Designing a minibinder for a DUF2059 protein

How does a small protein hold on to a surface that is partly greasy and partly charged? This site on the DUF2059 domain-containing protein of Cupriavidus plantarum combines a proline-rich loop, exposed backbone groups and helices where hydrophobic residues lie beside arginines. A binder has to cover the nonpolar patches without cutting polar groups off from water or a partner.

The structures and binding effects here are all model predictions, and experiments might show something different.

Target sequence: MKILALGLTLASVCIGSAYAQPAPEAVERAALRVATVVADTELIPAARGTVRNPPPGAPVELSACLSSLPSKEVVAKIAYPIADDFTADELVALARFIDTPEGQRIAQARASRLAAGQIVFALPEQDAIAVRKALPEALARKWSSGAVTQPHVVRAMRTVLEERHAYCRNTVGKVGP

Starting binder, with 63 residues and three helices: MSEALKALFKVFKALADKDEEGLDKAVDEFLKHAKPPNRPPYSEEFKKEIKEFLKTLYEALYS

Co-folded model of the target and the binder:
Amino acid sequence: MKILALGLTLASVCIGSAYAQPAPEAVERAALRVATVVADTELIPAARGTVRNPPPGAPVELSACLSSLPSKEVVAKIAYPIADDFTADELVALARFIDTPEGQRIAQARASRLAAGQIVFALPEQDAIAVRKALPEALARKWSSGAVTQPHVVRAMRTVLEERHAYCRNTVGKVGP
Amino acid sequence: MSEALKALFKVFKALADKDEEGLDKAVDEFLKHAKPPNRPPYSEEFKKEIKEFLKTLYEALYS
Repeated sequence: MKILALGLTLASVCIGSAYAQPAPEAVERAALRVATVVADTELIPAARGTVRNPPPGAPVELSACLSSLPSKEVVAKIAYPIADDFTADELVALARFIDTPEGQRIAQARASRLAAGQIVFALPEQDAIAVRKALPEALARKWSSGAVTQPHVVRAMRTVLEERHAYCRNTVGKVGP
Repeated sequence: MSEALKALFKVFKALADKDEEGLDKAVDEFLKHAKPPNRPPYSEEFKKEIKEFLKTLYEALYS
């Protein structure tokens, strides 16, 4: 039994390498890397830009608390949604691109625009062209549109906001009537 | 202030006024300004999710 299981495992690895099937651990690392970059360069900057320009009557202290999202809490909520909205091959390719100097420049430029209150997640044309040259067409469209526009990421964002709001209400505190 | 943020304020005003038709129109305006001009409209699924997110944000700020 154990000898057969070991032999099947080794054969699977050998067969898989011919078609570039990523190992499960590599996919998990890539998903975590992508989720971290999405959190730090799309979601948190957007929250800061939106809440720093609050509509009339919004409470200042609560708005500041809501905009101060901890990266690890956001990553914890979106890592599985990222794995649902991107394929294993897409995650590996995207994580590799993110680690290039151009991938980092593009992500940081998006973060800066969002933090300044320019709530447009899609990349400008020059950067979208660079992404299309580096990534498969379908993946390039997703990354250029912004990961926040993927359905499971959007759902996770609401959960992040609900939990942050509960934290902020307890931390900022209000004396009851 | 960006046009997307101006539309966001209209979403919040519609929520405060409990104006469901106005809310739907304001969300459409927000999504129009939150995308590049030459892209297709966002899906109805995405619109629904963003609308629920914006309602949650409104309640967090004003409840």

Each trial makes one or more replacements in the parent, the best binder so far.

1. Which way does binding move with leucine 5 to glutamine and proline 36 to isoleucine? Prediction: it improves, and both replacements carry forward. In helix 1, Gln5 keeps leucine's contact with target Ile119 but gives up Asn53 and Gly117. Loop residue 36 moves from target Ala122 to Thr149, while binder Phe30 and Lys35 pick up target Ile119 and Val120. Removing a rigid proline may let the loop settle better, though this trial cannot separate the two replacements.

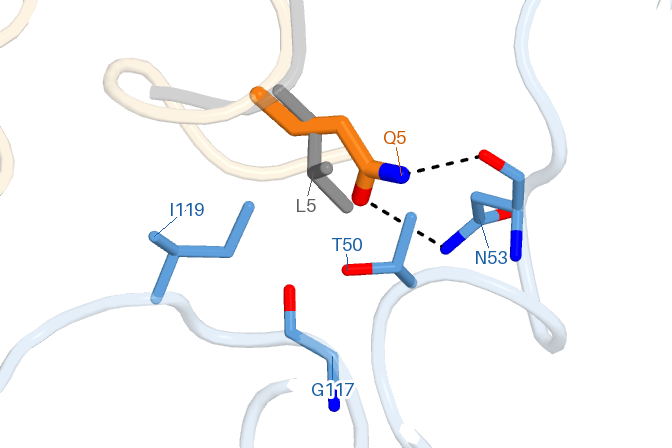
Leucine 5 to glutamine, with the old side chain gray, the new one orange, and target Thr50, Asn53, Gly117 and Ile119 blue. Each close-up shows one of several predicted models, with close polar atoms joined by dashes; the text goes by what most predictions agree on, which may be fewer bonds.

2. Do phenylalanine 9 to arginine and phenylalanine 46 to leucine tighten or loosen the complex? Prediction: they tighten it, giving a new parent. Phe9 lies along target Pro54, Pro55 and Pro56; Arg9 keeps Pro56 and hydrogen-bonds to the Pro54 backbone. In helix 3, the smaller Leu46 retains only target Thr149 from a broader patch. Binder Gln5 gains a hydrogen bond to the target's Gly117 backbone, and Ala60 meets target Leu66. These gains may outweigh the lost aromatic packing.

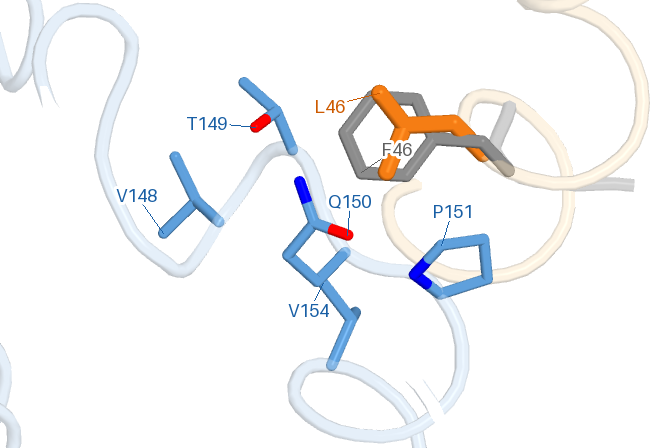
Phenylalanine 46 to leucine, beside target Val148, Thr149, Pro151 and Val154.

3. Is glutamate 49 to leucine, paired with glutamate 52 to aspartate, harmful to binding? Prediction: yes, severely, so the parent stays. In the parent, Glu49 forms a salt bridge with target Arg155, and Glu52 rests against target Arg158. The variant cannot be placed reliably. Removing one acid and shortening the other plausibly spoils the match to these arginines.

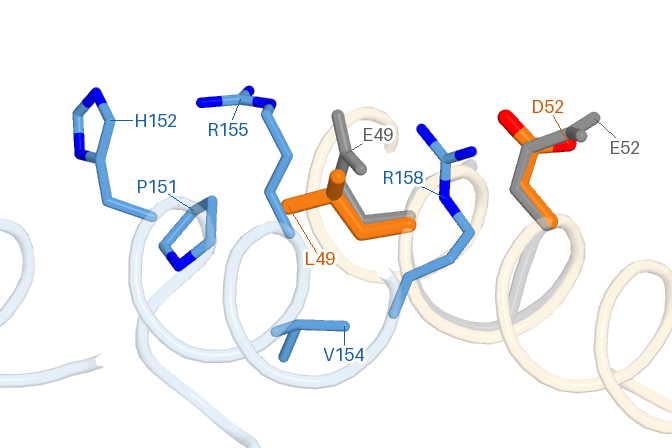
Glutamate 49 to leucine and glutamate 52 to aspartate, overlaid on the parent's pose near target Val154, Arg155 and Arg158.

4. If the parent acquires proline 37 to histidine, glutamate 45 to arginine, leucine 57 to aspartate and tyrosine 62 to isoleucine, where does binding go? Prediction: sharply down, and none is kept. With no trustworthy pose, the clues come from the parent. Asp57 would put a charge against target Leu161, and Arg45 would turn a salt bridge with target Arg155 into repulsion. Contacts of Pro37 with target Thr149 and of Tyr62 with the proline-rich loop may also suffer.

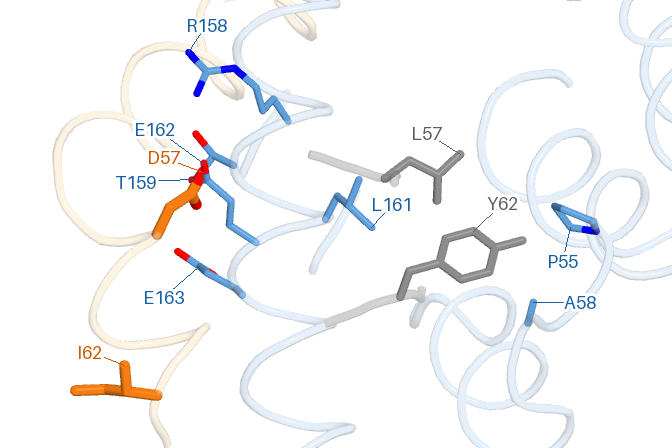
Tyrosine 62 to isoleucine and leucine 57 to aspartate, overlaid on the parent's pose near target Pro55, Ala58 and Leu161.

5. Suppose the replacement is proline 41 to glutamate. Is that an upgrade? Prediction: more of a wash, and the parent stands. Neither side chain makes lasting contact with the target from this loop position, which probably explains the indifference.

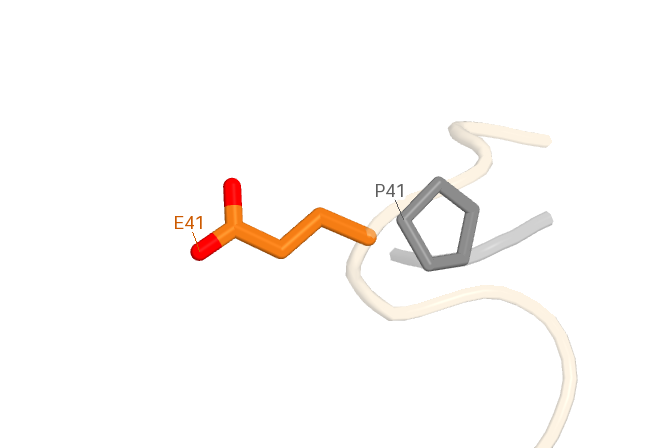
Proline 41 to glutamate, with no target residue close enough to draw.

6. Proline 37 to lysine, glutamate 59 to phenylalanine, tyrosine 62 to phenylalanine and serine 63 to histidine: good idea or bad? Prediction: good; affinity rises, and all four enter the parent. Phe59 lies against target His165, which glutamate only grazes. Phe62 loses tyrosine's hydrogen bond to the target's Pro56 backbone but reaches Pro55, as does binder Leu61. Lys37 lets go of target Thr149, and His63 preserves a backbone hydrogen bond to target Arg169. Extra nonpolar packing at the end of helix 3 is a plausible source of the gain.

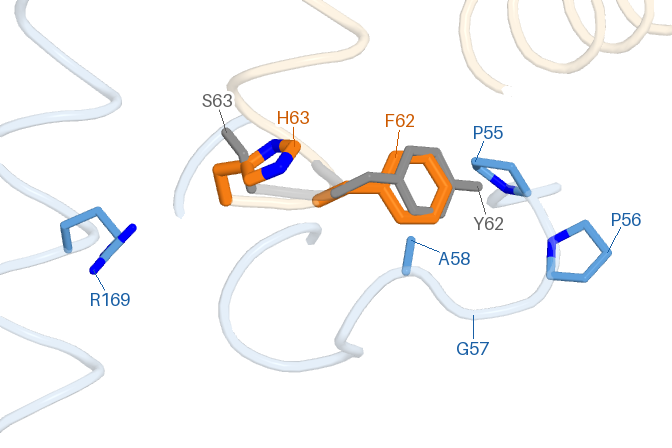
Tyrosine 62 to phenylalanine and serine 63 to histidine, with target Pro55, Pro56, Gly57, Ala58 and Arg169.

7. How does binding respond to glutamine 5 to threonine, leucine 8 to histidine, glutamate 52 to serine and leucine 57 to glycine? Prediction: it deteriorates greatly, and the set is dropped. No dependable complex emerges. Glycine removes the side chain that meets target Leu161 and may destabilize helix 3, while serine offers target Arg158 less surface. The helix 1 replacements, both near target Ile119, could contribute too.

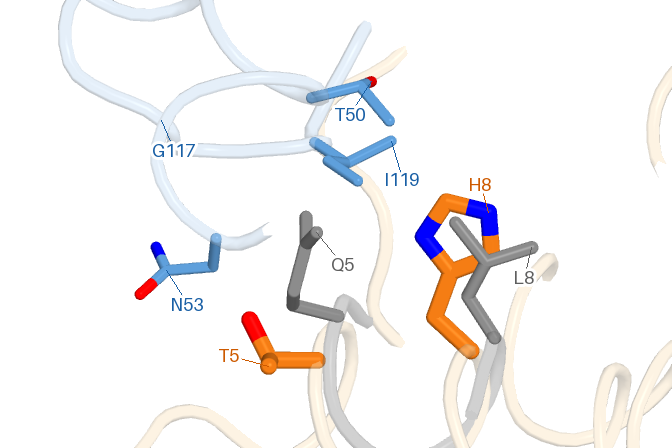
Glutamine 5 to threonine and leucine 8 to histidine, overlaid on the parent's pose near target Thr50, Asn53 and Ile119.

8. Is the complex tighter or looser with leucine 8 to phenylalanine and glutamate 49 to proline? Prediction: far looser, so neither is kept. The variant's placement is uncertain. Proline cannot reproduce Glu49's salt bridge to target Arg155 and tends to break helices, making it a likely suspect. Leu8 only brushes target Thr50 and Ile119, but a bulkier ring there might also interfere.

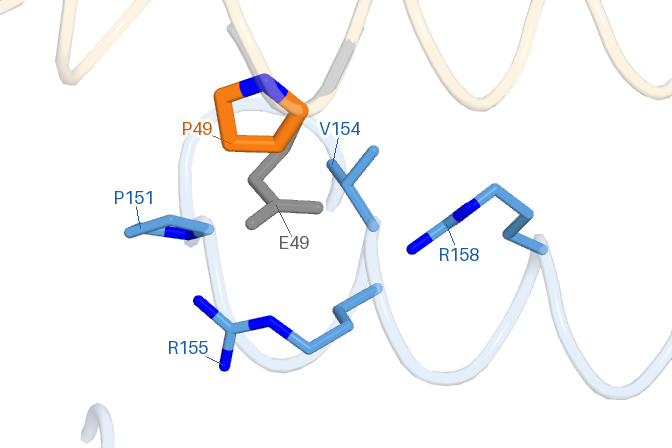
Glutamate 49 to proline, overlaid on the parent's pose near target Pro151, Val154, Arg155 and Arg158.

9. Do isoleucine 36 to leucine and leucine 57 to lysine damage binding? Prediction: yes, heavily, and the parent remains. In this parent, Ile36 touches target Val148 and Leu57 touches target Leu161; the variant finds no convincing fit. Aspartate, glycine and lysine at 57 all accompany large losses, suggesting a need for a hydrophobic side chain, although none is tested alone.

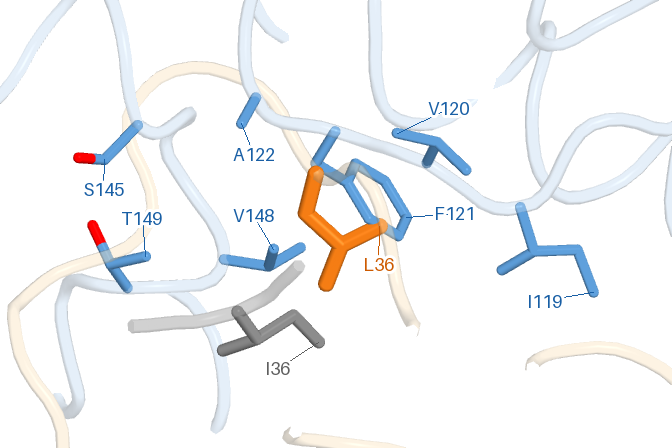
Isoleucine 36 to leucine, overlaid on the parent's pose near target Val120, Phe121, Val148 and Thr149.

10. Where would binding head if the parent took on phenylalanine 12 to leucine? Prediction: probably nowhere, so Phe12 stays. Both side chains rest on target Pro55, suggesting that this contact does not require an aromatic ring. New hydrogen bonds from binder Ser2 to the target backbone at Gly117 and Gln118 bring no clear benefit.

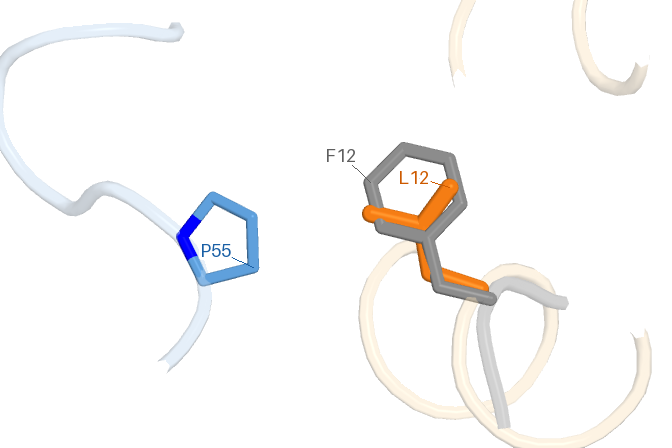
Phenylalanine 12 to leucine, beside target Pro55.

11. Would glutamine 5 to glutamate with alanine 34 to lysine be an upgrade? Prediction: no, a major downgrade, and both are discarded. Gln5 contacts target Asn53 and Ile119, whereas Glu5 merely skims target Gly117. In helix 2, Lys34 loses alanine's backbone-to-backbone hydrogen bond with target Phe121. Binder Arg9, Phe30 and Lys35 also shed contacts, despite gains at Ile36 and Leu61. One or both new charges may sit poorly beside this largely nonpolar target loop.

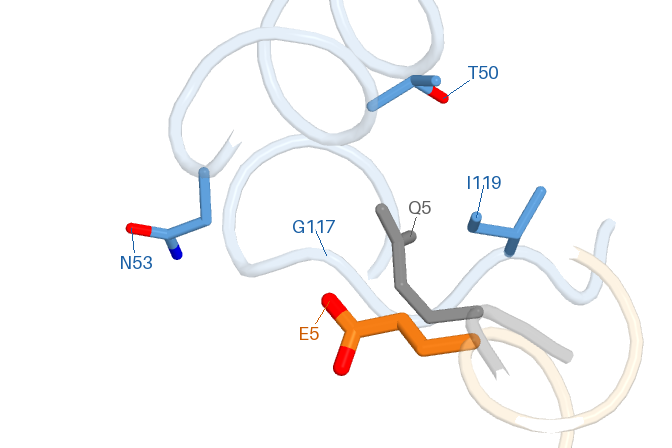
Glutamine 5 to glutamate, with target Thr50, Asn53, Gly117 and Ile119.

12. Is it a good or bad move to combine glutamine 5 to leucine, arginine 9 to tyrosine, lysine 37 to proline and glutamate 52 to aspartate? Prediction: bad; binding drops, and the parent holds. Tyr9 keeps arginine's hydrogen bonds to the target backbone at Asn53 and Pro54, and Asp52 still meets target Arg158. Leu5, Tyr9 and Pro37 all add packing, though binder Phe30 leaves target Ile119. The contacts do not readily explain the loss.

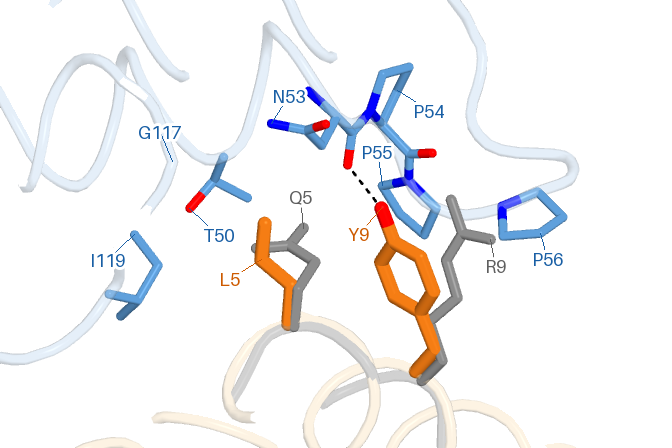
Arginine 9 to tyrosine and glutamine 5 to leucine, with target Asn53, Pro54, Pro55, Pro56 and Ile119.

13. What happens to binding with phenylalanine 12 to isoleucine, alanine 34 to phenylalanine, isoleucine 36 to leucine and glutamate 52 to glutamine? Prediction: it falls steeply, and nothing carries forward. Ile12 and Gln52 keep their target partners, Pro55 and Arg158. Phe34 touches target Phe121 but loses the backbone hydrogen bond, and Leu36 shifts from target Val148 to Thr149. Binder Lys35 releases target Val120, and Leu61 releases target Ser63 and Leu66, suggesting a disturbance across the interface.

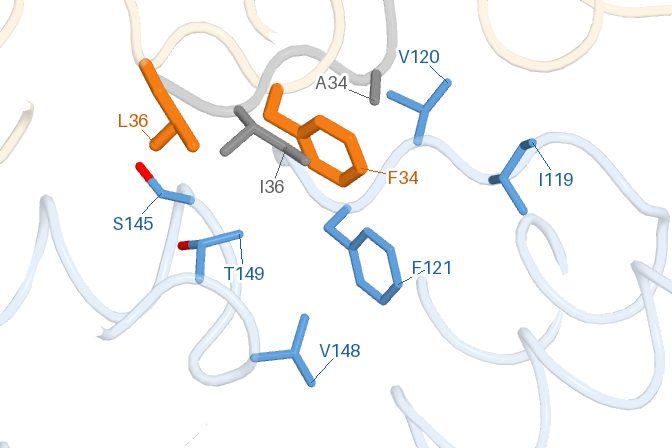
Alanine 34 to phenylalanine and isoleucine 36 to leucine, with target Val120, Phe121, Val148 and Thr149.

14. Do glutamine 5 to leucine and lysine 37 to proline tighten or loosen the complex? Prediction: neither appreciably, so the parent is unchanged. Leu5 adds contacts with target Thr50 and Gly117, and Pro37 regains target Thr149, to no evident advantage. Since this pair is tolerated, the loss in trial 12 probably involves Tyr9, Asp52 or both.

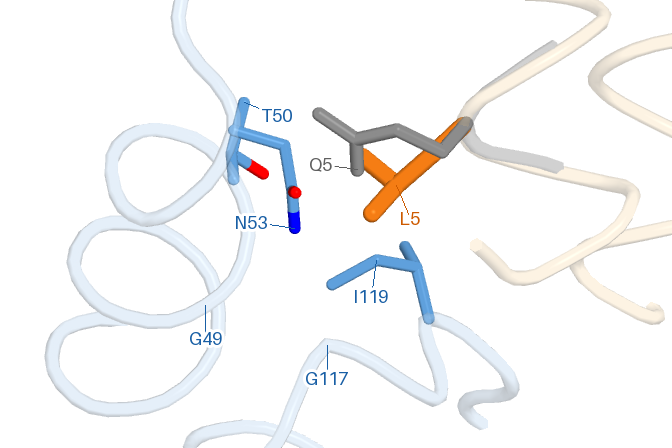
Glutamine 5 to leucine, with target Thr50, Asn53, Gly117 and Ile119.

15. Are glutamate 45 to histidine and isoleucine 50 to leucine detrimental? Prediction: no, they are about neutral, and are not adopted. Residue 45 still touches target Pro151, and residue 50 still touches target Val154. In this parent Glu45 lacks its earlier salt bridge, which may be why its charge seems dispensable.

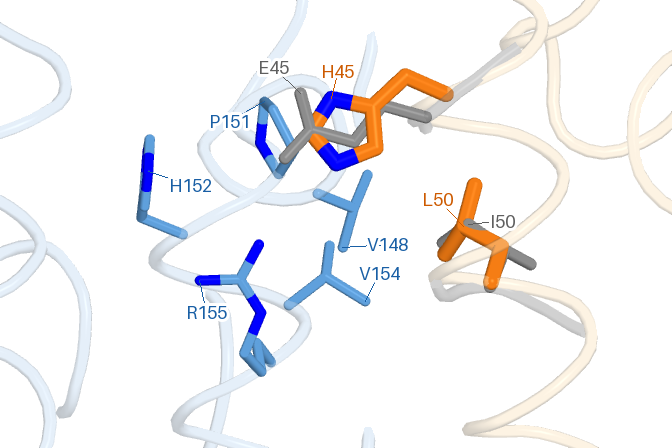
Glutamate 45 to histidine and isoleucine 50 to leucine, with target Pro151, Val154 and Arg155.

16. If the parent acquires leucine 54 to phenylalanine, which way does binding go? Prediction: it most likely stays flat, and Leu54 remains. Although this position is in helix 3, neither side chain consistently reaches the target, so the extra bulk presumably has nothing to grip.

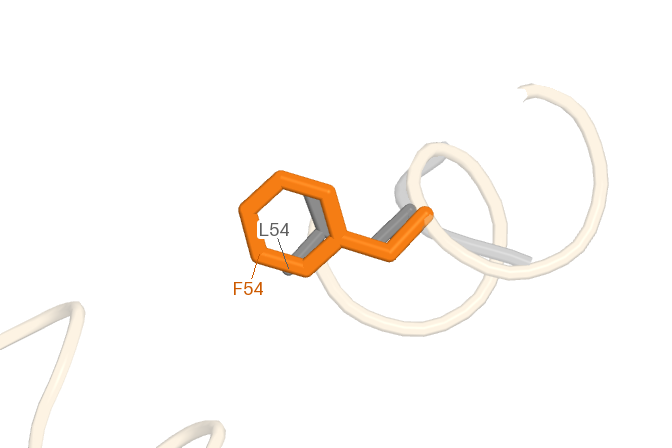
Leucine 54 to phenylalanine, with no target residue near enough to show.

17. Suppose the only replacement is isoleucine 36 to proline. Is that an upgrade? Prediction: no, a downgrade, so Ile36 stays. Proline trades target Val148 for Ala122. Binder Gln5, Arg9 and Lys35 lose contacts, though Arg39 gains a hydrogen bond to target Ser145. This isolated reversal suggests that isoleucine seats the loop better and contributes to the gain in trial 1.

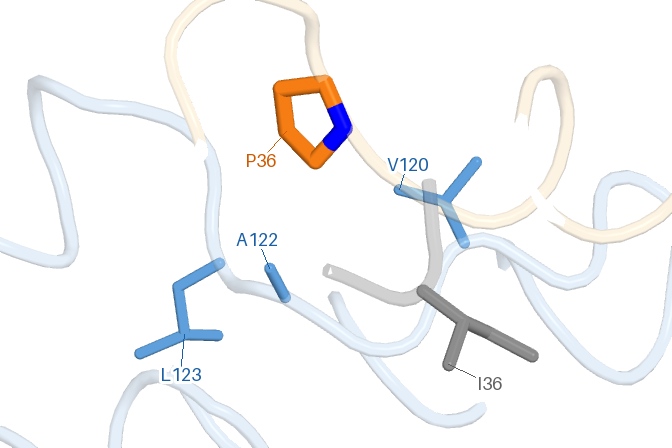
Isoleucine 36 to proline, with the parent overlaid on the new pose near target Val120, Ala122 and Leu123.

18. Proline 41 to glutamate on the present parent: good idea or bad? Prediction: good; affinity rises, and the replacement is kept. Where Pro41 has no stable partner, Glu41 forms a salt bridge with target Arg141, hydrogen-bonds to Ser145 and touches Thr149. Binder Arg39 also engages the latter two, while Gln5 and Arg9 lose some packing. The same replacement is neutral in trial 5, so the changes from trial 6 may help the loop reach the target, although variation between predictions could also play a part.

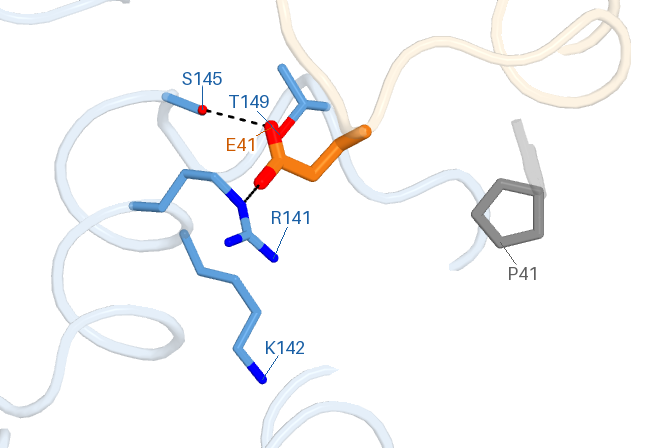
Proline 41 to glutamate, with the parent overlaid on the new pose near target Arg141, Lys142, Ser145 and Thr149.

The best design comes from trial 18 and combines the replacements of trials 1, 2, 6 and 18. It is predicted to bind far better than the start, with a confidently modelled interface.

Final sequence: MSEAQKALRKVFKALADKDEEGLDKAVDEFLKHAKIKNRPEYSEELKKEIKEFLKTLYFALFH

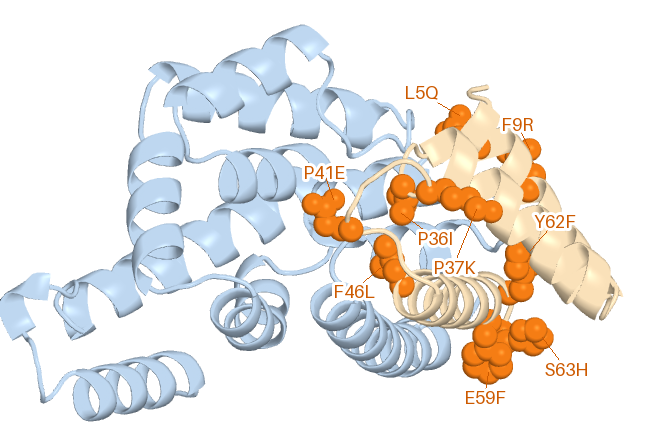
The whole final complex, with the target pale blue, the binder pale orange and side chains that differ from the start as orange spheres.

What does this target want from a binder? The predictions favor an intact helix 3 with a hydrophobic face: Ile50, Phe53, Thr56 and Leu57 cover target Val154, Met157 and Leu161. Alongside, they favor long acidic side chains, Glu49 and Glu52, next to target Arg155 and Arg158. Nonpolar residues at 59 to 62, aromatic at either end, cover target His165, Leu66 and the proline-rich loop. Much of this rests on contacts and grouped replacements, so individual contributions remain uncertain.

The most direct evidence is in the binder's loop, where the predictions favor isoleucine at 36 against target Val148 and, in the final context, glutamate at 41 against target Arg141. Helix 1 allows some choice: glutamine or leucine at 5 beside target Ile119, and phenylalanine or leucine at 12 on target Pro55, which binder Arg9 also touches.

The predictions argue against proline at 36 and, less directly, against leucine there, charge or glycine at 57, losing the glutamates at 49 and 52, and large side chains at 34.